Reshaping a nanobody against steroid delta-isomerase

The nanobody covers a mixed surface on steroid delta-isomerase from Sphingomonas. Aromatic and aliphatic side chains offer places to pack, while the surrounding loops and helices supply acidic groups and hydrogen bond partners.

Target sequence: MPNPEKMIAAVHAYIAAFDAGDPDAVAALYAENATCEDPIGTPQHHGREAIRAFYTESMKTGAKLKLEGPIRVAGDYAVFPFSVNLHYEGSDKRIDVIDTFKFDDNDHVIEMKAYWGQINMHGF

Starting nanobody: QVQLVESGGGLVQAGGSLTLSCVASGRTVSIYGMGWFRQAPGKEREFVAAIMWGVDFTNYADSVKGRFTISRDDAKNTVYLQMNSLKPEETAVYYCAARKNYLLSRDEKGYDYWGQGTQVTVSS

Modelled complex:
């Protein structure tokens, strides 16, 4: 079973990586064979290198993440509500998201899913 | 890397309809969003519509909302713009554009690849 304190720390590290614009820091949270689906319904990114490339592109927007409520930890999952905040194309934009992180026994994210749809996008 | 080819332009009477197509080829696995822009003579290029691949998230310029529909066929790497109730002021060269970031964008600077355009002429 993954360690709950390390799971919570990983969520904060994920948010901090966006503050830093550091896709390598995000990729390091993932297991080598992990998957990332963001948003739900789009093709999954398989493996750490594909995941790094995805975050490299998404961070070009200058996005900053803000935790919007308590991190829920249950079994090997961390589930948390947050907002994506960015300023580009002359205006402020926001997306309201819930992520699920599933952890492996080495406290790395093995599966990530981001839950948001068009109704959650503001300013676009 | 990615080539975009528009088709379907032509002459149409005011109130009429036209369907534009844009076929993407090359490294299309890196494309997450597509859009249509238009440029009338002597004016700046303006946003018309955008669609996110993998899901049906769409965005429209206010001036075309309810009359234009953007859609996609992932199997053919093709995006469509159905234009109904066309007005003379919509005479323009229509451009297809694609972006590597999958967030919807209304700004031409957010697009990485561009087609050469197709002329639409709406007669009064």
């Amino acid at each position: 079973m993954p360690n709950p304190e390390k799971m919570i720390a990983a969520v904060h590290a994920y948010i901090a990586a966006f503050d830093a614009g550091d896709p390598d820091a995000v990729a390091a949270l993932y297991a080598e064979n992990a998957t990332c689906e963001d948003p739900i319904g789009t093709p999954q990114h398989h493996g750490r290198e594909a995941i790094r490339a995805f975050y490299t592109e998404s961070m070009k927007t200058g996005a900053k993440l803000k935790l919007e409520g308590p991190i829920r930890v249950a079994g090997d999952y961390a589930v948390f509500p947050f907002s994506v905040n960015l300023h580009y194309e002359g205006s402020d934009k926001r997306i309201d998201v819930i992520d699920t992180f599933k952890f492996d026994d080495n406290d790395h994210v093995i599966e990530m899913k981001a839950y948001w749809g068009q109704i959650n996008m503001h300013g676009f | 890397q990615v080539q975009l080819v528009e088709s379907g332009g032509g002459l149409v009477q005011a109130g009429g309809s036209l369907t534009l197509s844009c076929v993407a080829s090359g490294r299309t696995v890196s494309i997450y969003g597509m859009g249509w822009f238009r440029q009338a003579p002597g004016k700046e290029r303006e946003f018309v519509a955008a669609i996110m691949w993998g899901v049906d998230f769409t965005n429209y310029a206010d001036s075309v909302k309810g009359r234009f529909t953007i859609s996609r066929d992932d199997a053919k790497n093709t995006v469509y713009l159905q234009m109904n109730s066309l007005k003379p002021e919509e005479t323009a060269v229509y451009y297809c554009a694609a972006r590597k970031n999958y967030l919807l964008s209304r700004d031409e600077k957010g697009y990485d690849y561009w087609g050469q355009g197709t002329q639409v002429t709406v007669s009064s």

The structures and binding effects described here are computed, and only experiments could confirm them. Numbering runs sequentially along each chain and follows no antibody scheme.

At the start, the binder's CDR1 rests Y32 against target H45. CDR2 reaches target P39, G41 and the stretch from W116 to Q118. CDR3 sets Y102 against target F54 and W116, then runs past target E89. Each step mutates the current lead, the best nanobody so far, and is compared with it.

The first step combines Y32N, S105T and R106P, and predicted affinity falls sharply. In the lead, Y32 touches target H45, while S105 and the backbone of R106 hydrogen bond to target E89. Proline has no backbone NH to donate, which may matter here, but the variant cannot be placed reliably and no single mutation can be blamed.

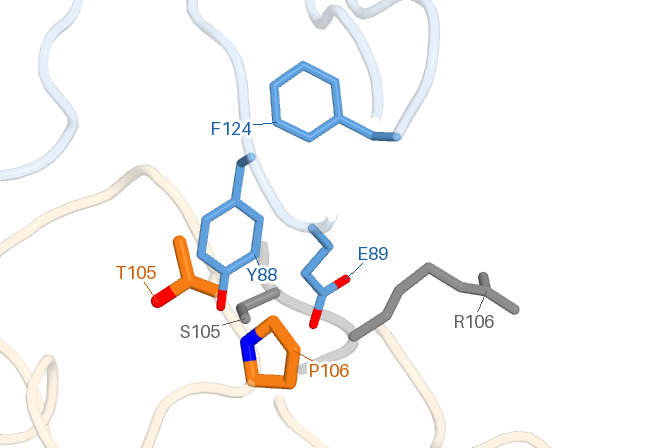
S105T and R106P near target Y88, E89 and F124, with old side chains in gray, new ones in orange and target residues in blue. The close-ups each come from a single predicted structure, whose polar contacts are dashed; some don't hold up in repeat predictions, and the text doesn't count them.

With G54V, F57Y and S105D, the nanobody is expected to be a weaker binder. Its position on the target is uncertain, so only the old contacts offer clues. Aspartate at 105 could repel target E89, valine could crowd target G41 and T42, and tyrosine alters a ring that lies along target W116 to Q118.

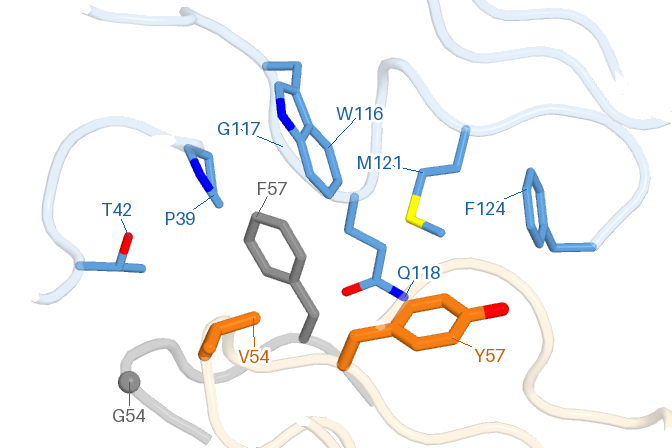
F57Y and G54V with target P39, T42, W116, G117 and Q118.

D107Y alone leaves predicted affinity about the same. The tyrosine still leans on target E89, though the backbone hydrogen bond there disappears. Elsewhere, binder L103 gains contact with target Y88 and binder Y102 loses its hydrogen bond to target D38. These changes may offset one another, and the starting design remains the lead.

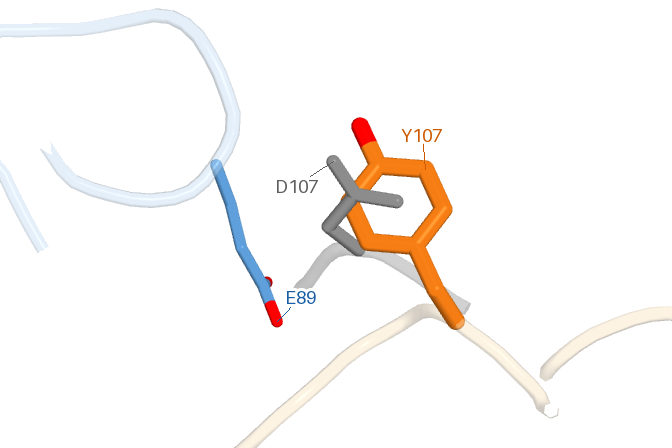
D107Y beside target E89.

V55H, T58H and Y102W together make no clear difference to predicted affinity. Tryptophan keeps target F54 and W116, trading D38 and P39 for contact with I95 and a hydrogen bond to S58. Binder H55 loses touch with target G41, while binder L103 adds target T61 and Y88. Binder H58 preserves the bond to target Q118, as a backbone interaction often can. The lead is unchanged.

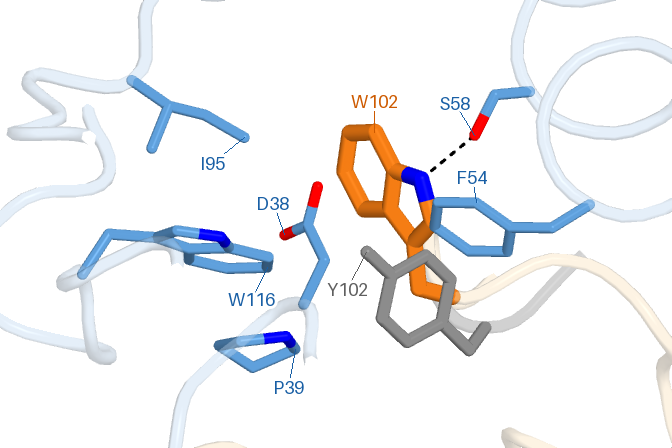
Y102W among target D38, P39, F54, S58, I95 and W116.

Next come Y102Q, L103V and D107G, and predicted affinity rises. Glutamine stays against target F54 and W116 while giving up D38 and P39. Valine keeps target F124 and exchanges L86 for T61 and Y88. Glycine retains the backbone bond to target E89 and removes a negative charge beside it. That could ease repulsion, although D107Y also removed the charge without benefit, so the credit stays with the group. All three mutations enter the current lead.

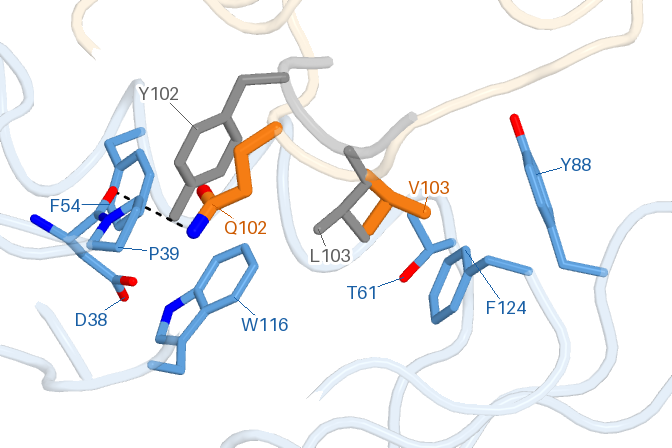
Y102Q and L103V with target F54, T61, Y88, W116 and F124.

The D56F and T58S variant is expected to be a much weaker binder. In the lead, D56 only grazes target Q118, and T58 makes a backbone hydrogen bond with it. No dependable model of the new complex emerges, and those contacts do not explain so large a loss.

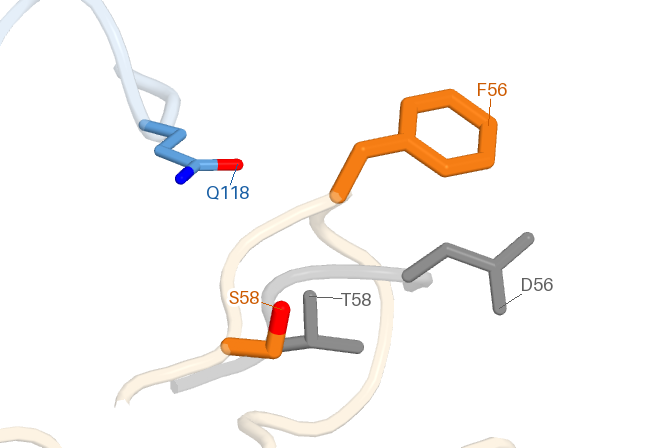
T58S and D56F beside target Q118.

Y32Q, V55W and Q102M lower predicted affinity. Tryptophan spreads across target P39 to T42 and hydrogen bonds to the I40 backbone, and methionine adds contact with target P39. However, Y32 had bonded to target H45 and packed against both H45 and F54, which glutamine hardly reaches. Binder N101 also loses its bond to the backbone of target E57. The added contacts apparently fail to repay the losses.

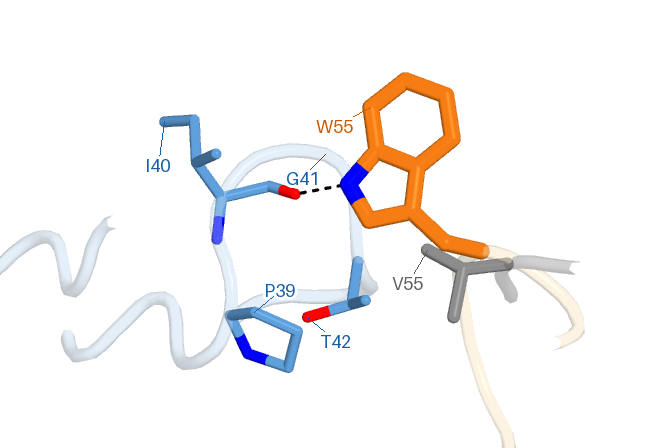
V55W against target P39, I40, G41 and T42.

When Y32V is paired with N101T, predicted affinity drops steeply. These mutations replace the residues that hydrogen bond to target H45 and the E57 backbone. Short, branched side chains may be unable to do the same work, though the variant has no trustworthy placement in which to check this.

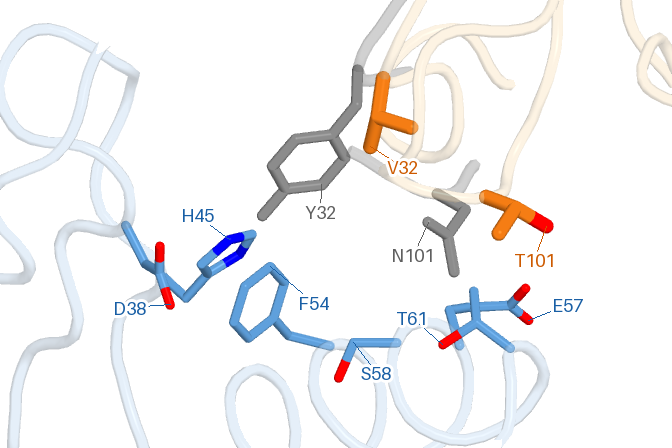
Y32V and N101T near target H45, F54, E57 and S58.

F57N, T58N and R106N give what is expected to be a far weaker binder, and its binding geometry is unresolved. The lead's F57 lies against target W116, G117, Q118 and M121, a surface that a small polar asparagine would probably cover poorly. The other two positions make backbone bonds to target Q118 and E89, and may contribute to the loss too.

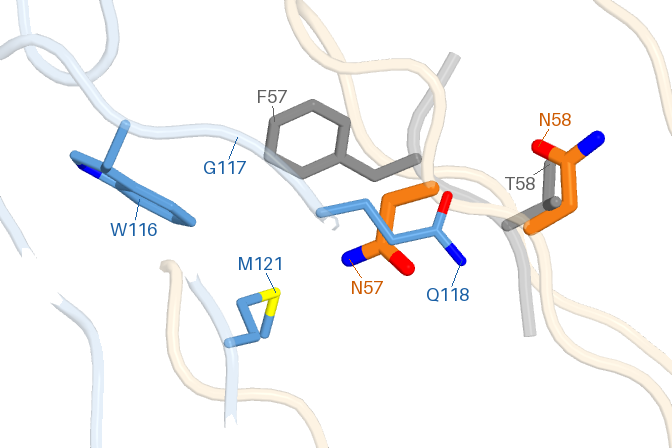
F57N and T58N with target W116, G117, Q118 and M121.

Introducing M52G and K100S causes a large fall in predicted affinity. In the lead, M52 sits against target P39 and W116, and K100 forms a salt bridge with target E57, despite the like charge of target K60 nearby. The new complex is not modelled with confidence, but such short replacements would presumably forfeit both the packing and the charge pair.

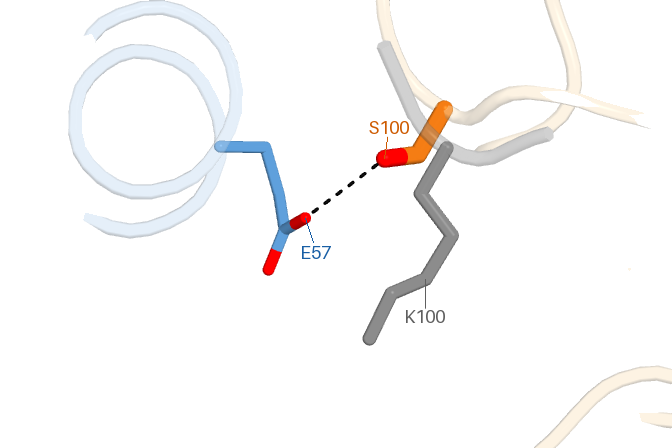
K100S beside target E57.

With D56V, R106Y and G107P, predicted affinity is far lower. Binder D56 has only a glancing contact with target Q118, whereas the backbones of R106 and G107 both bond to target E89. Swapping flexible glycine for proline removes a donor and restricts the loop. This is one plausible cause, although the variant finds no convincing position on the target.

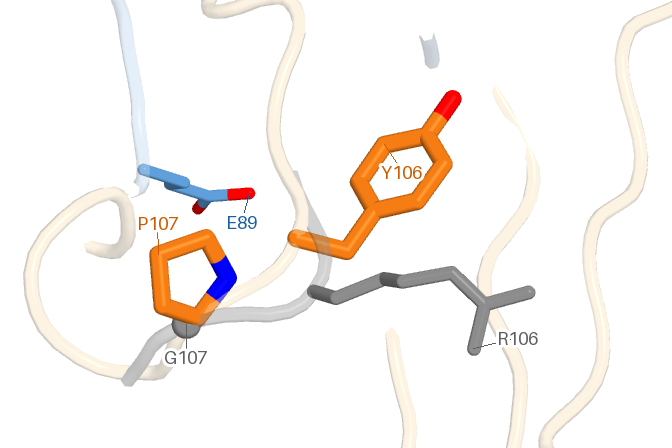
R106Y and G107P near target E89, with the variant laid onto the earlier design's pose.

The V29S and W53H variant is expected to be a stronger binder. Position 29 has no stable target contact before or after. W53 brushed target T42 and P43, histidine brushes only T42, and binder M52 loses contact with target W116. The contacts do not explain the gain. Both mutations are carried forward.

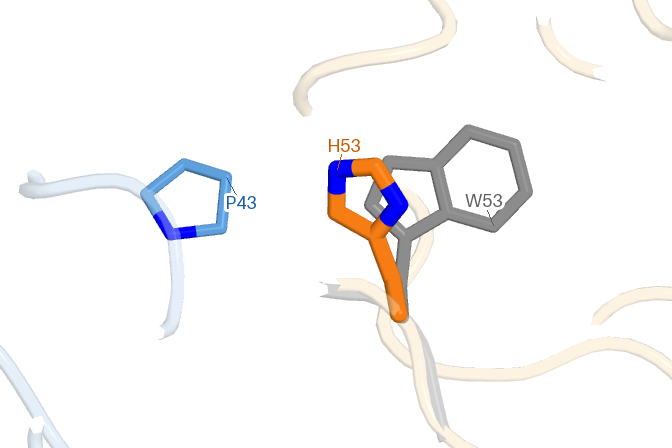
W53H beside target P43.

G33H on its own raises predicted affinity greatly. Neither glycine nor histidine makes a steady contact with the target. Elsewhere, binder L104 now meets target F124, and binder F57 leaves target M121. The effect may be indirect, perhaps through histidine supporting the neighbouring binding loops. This variant becomes the current lead.

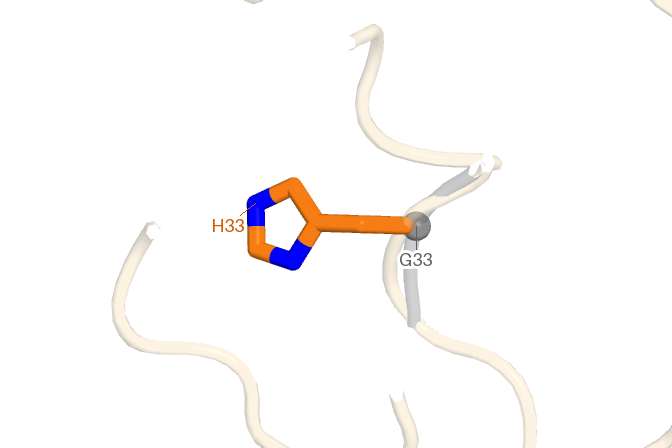
G33H, with no target residue close enough to be drawn.

Q102Y restores the original tyrosine, and predicted affinity holds roughly level. Both residues touch target F54 and W116 and hydrogen bond to target S58, and the ring adds packing against S58 and I95. Binder V103 picks up target L86 and Y88, while binder L104 loses target F124. The extra bulk brings no evident advantage, so the lead keeps glutamine.

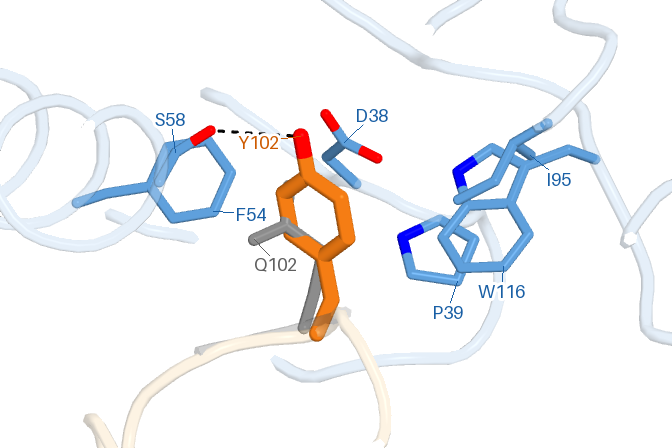
Q102Y among target F54, S58, I95 and W116.

After G54A, the nanobody is expected to bind about as well as before. Glycine skimmed target G41, and alanine also skims T42 and P43, while binder M52 loses contact with target T42. A methyl group seems to fit without adding much, and it is not retained.

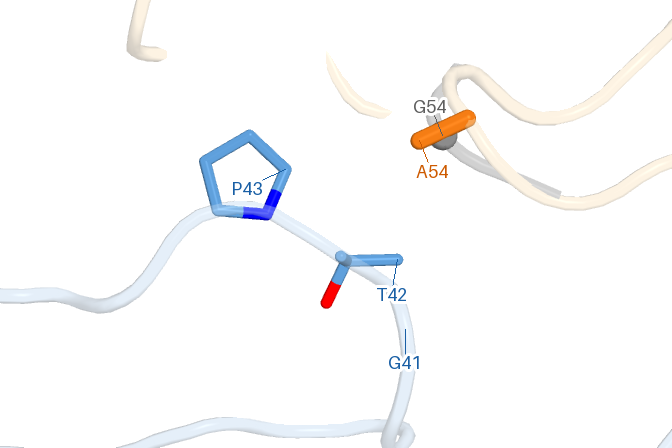
G54A beside target G41, T42 and P43.

Combining V103Y, L104Q and G107P sends predicted affinity sharply down. Where valine touched target T61 and F124, tyrosine reaches target S58, A63, V84, L86, I95 and W116. Position 104 trades packing against target F124 for a hydrogen bond to Y88. The nanobody shifts, gaining some contacts elsewhere, but position 107 loses target E89, V55 loses target G41 and T58 loses its bond to target Q118. Filling one site more deeply may have pulled other anchors out of place.

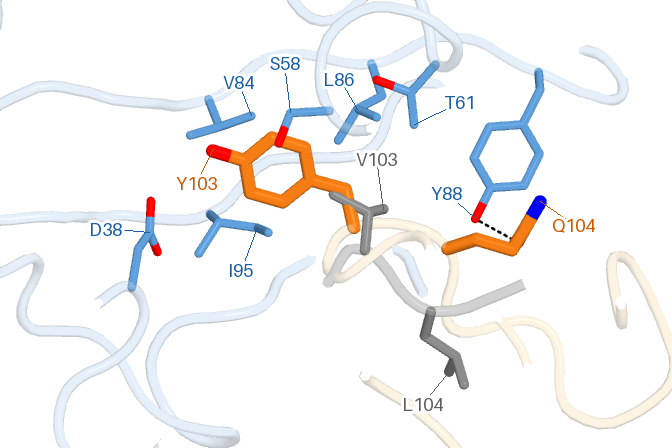
V103Y and L104Q with target S58, T61, V84, L86, Y88 and I95.

Y32G with K100T is expected to make a much weaker binder. Glycine gives up the tyrosine's hydrogen bonds to target H45 and the D38 backbone, along with its packing against T42, H45 and F54. Threonine still touches target E57, but a hydrogen bond replaces the salt bridge. Binder Q102 also exchanges target S58 and W116 for the D38 backbone. Either mutation, or both, could account for the fall.

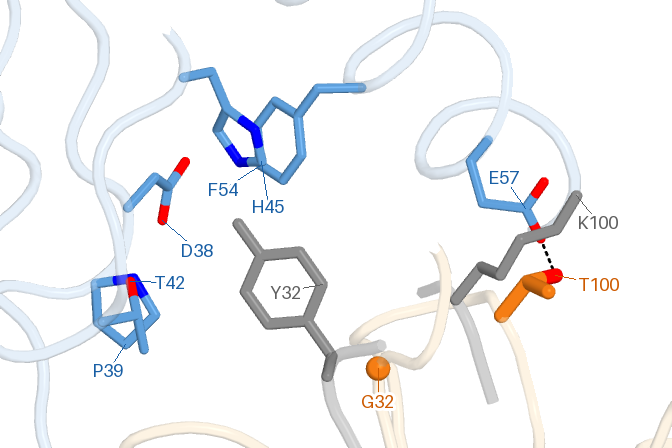
Y32G and K100T near target D38, T42, H45, F54 and E57.

The best design overall is the lead that emerges from the G33H step. It carries V29S, G33H, W53H, Y102Q, L103V and D107G, has a confidently modelled interface, and is expected to be a far stronger binder than the starting nanobody.

Final nanobody: QVQLVESGGGLVQAGGSLTLSCVASGRTSSIYHMGWFRQAPGKEREFVAAIMHGVDFTNYADSVKGRFTISRDDAKNTVYLQMNSLKPEETAVYYCAARKNQVLSRGEKGYDYWGQGTQVTVSS

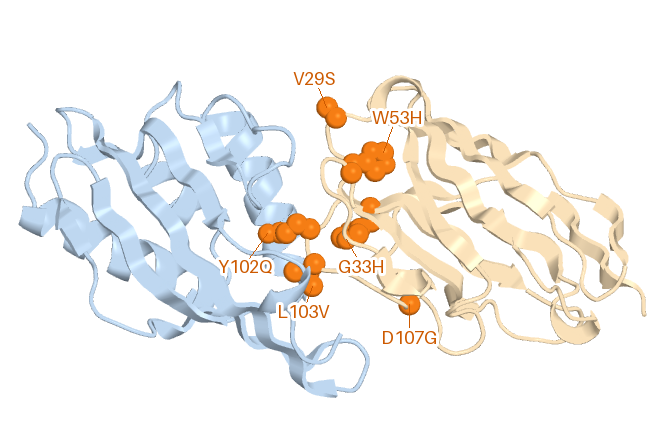
The whole final complex, with the target in pale blue, the binder in pale orange and side chains that differ from the start as orange spheres.

Against this target, the predictions favor a tyrosine at binder position 32, able both to pack and to hydrogen bond around target H45, and a lysine at 100 to pair with target E57, with N101 bonding to that residue's backbone. In CDR2, they favor keeping hydrophobic M52 and V55 on the target's P39 to T42 loop, aromatic F57 on target W116, and the backbone bond from 58 to target Q118. These preferences are inferred from contacts and grouped mutations.

In CDR3, position 102 needs to reach target F54 and W116, and either glutamine or an aromatic ring can serve. The favored arrangement continues with aliphatic residues at 103 and 104 against target F124, then serine at 105 and the backbones of 106 and 107 bonding to target E89. Histidine at 33 is strongly favored despite having no steady target contact, and serine at 29 with histidine at 53 helps as a pair.

The combinations to avoid, as predicted here, include those that put proline at 106 or 107, shorten Y32, M52, F57 or K100, or add bulk at the cost of established hydrogen bonds.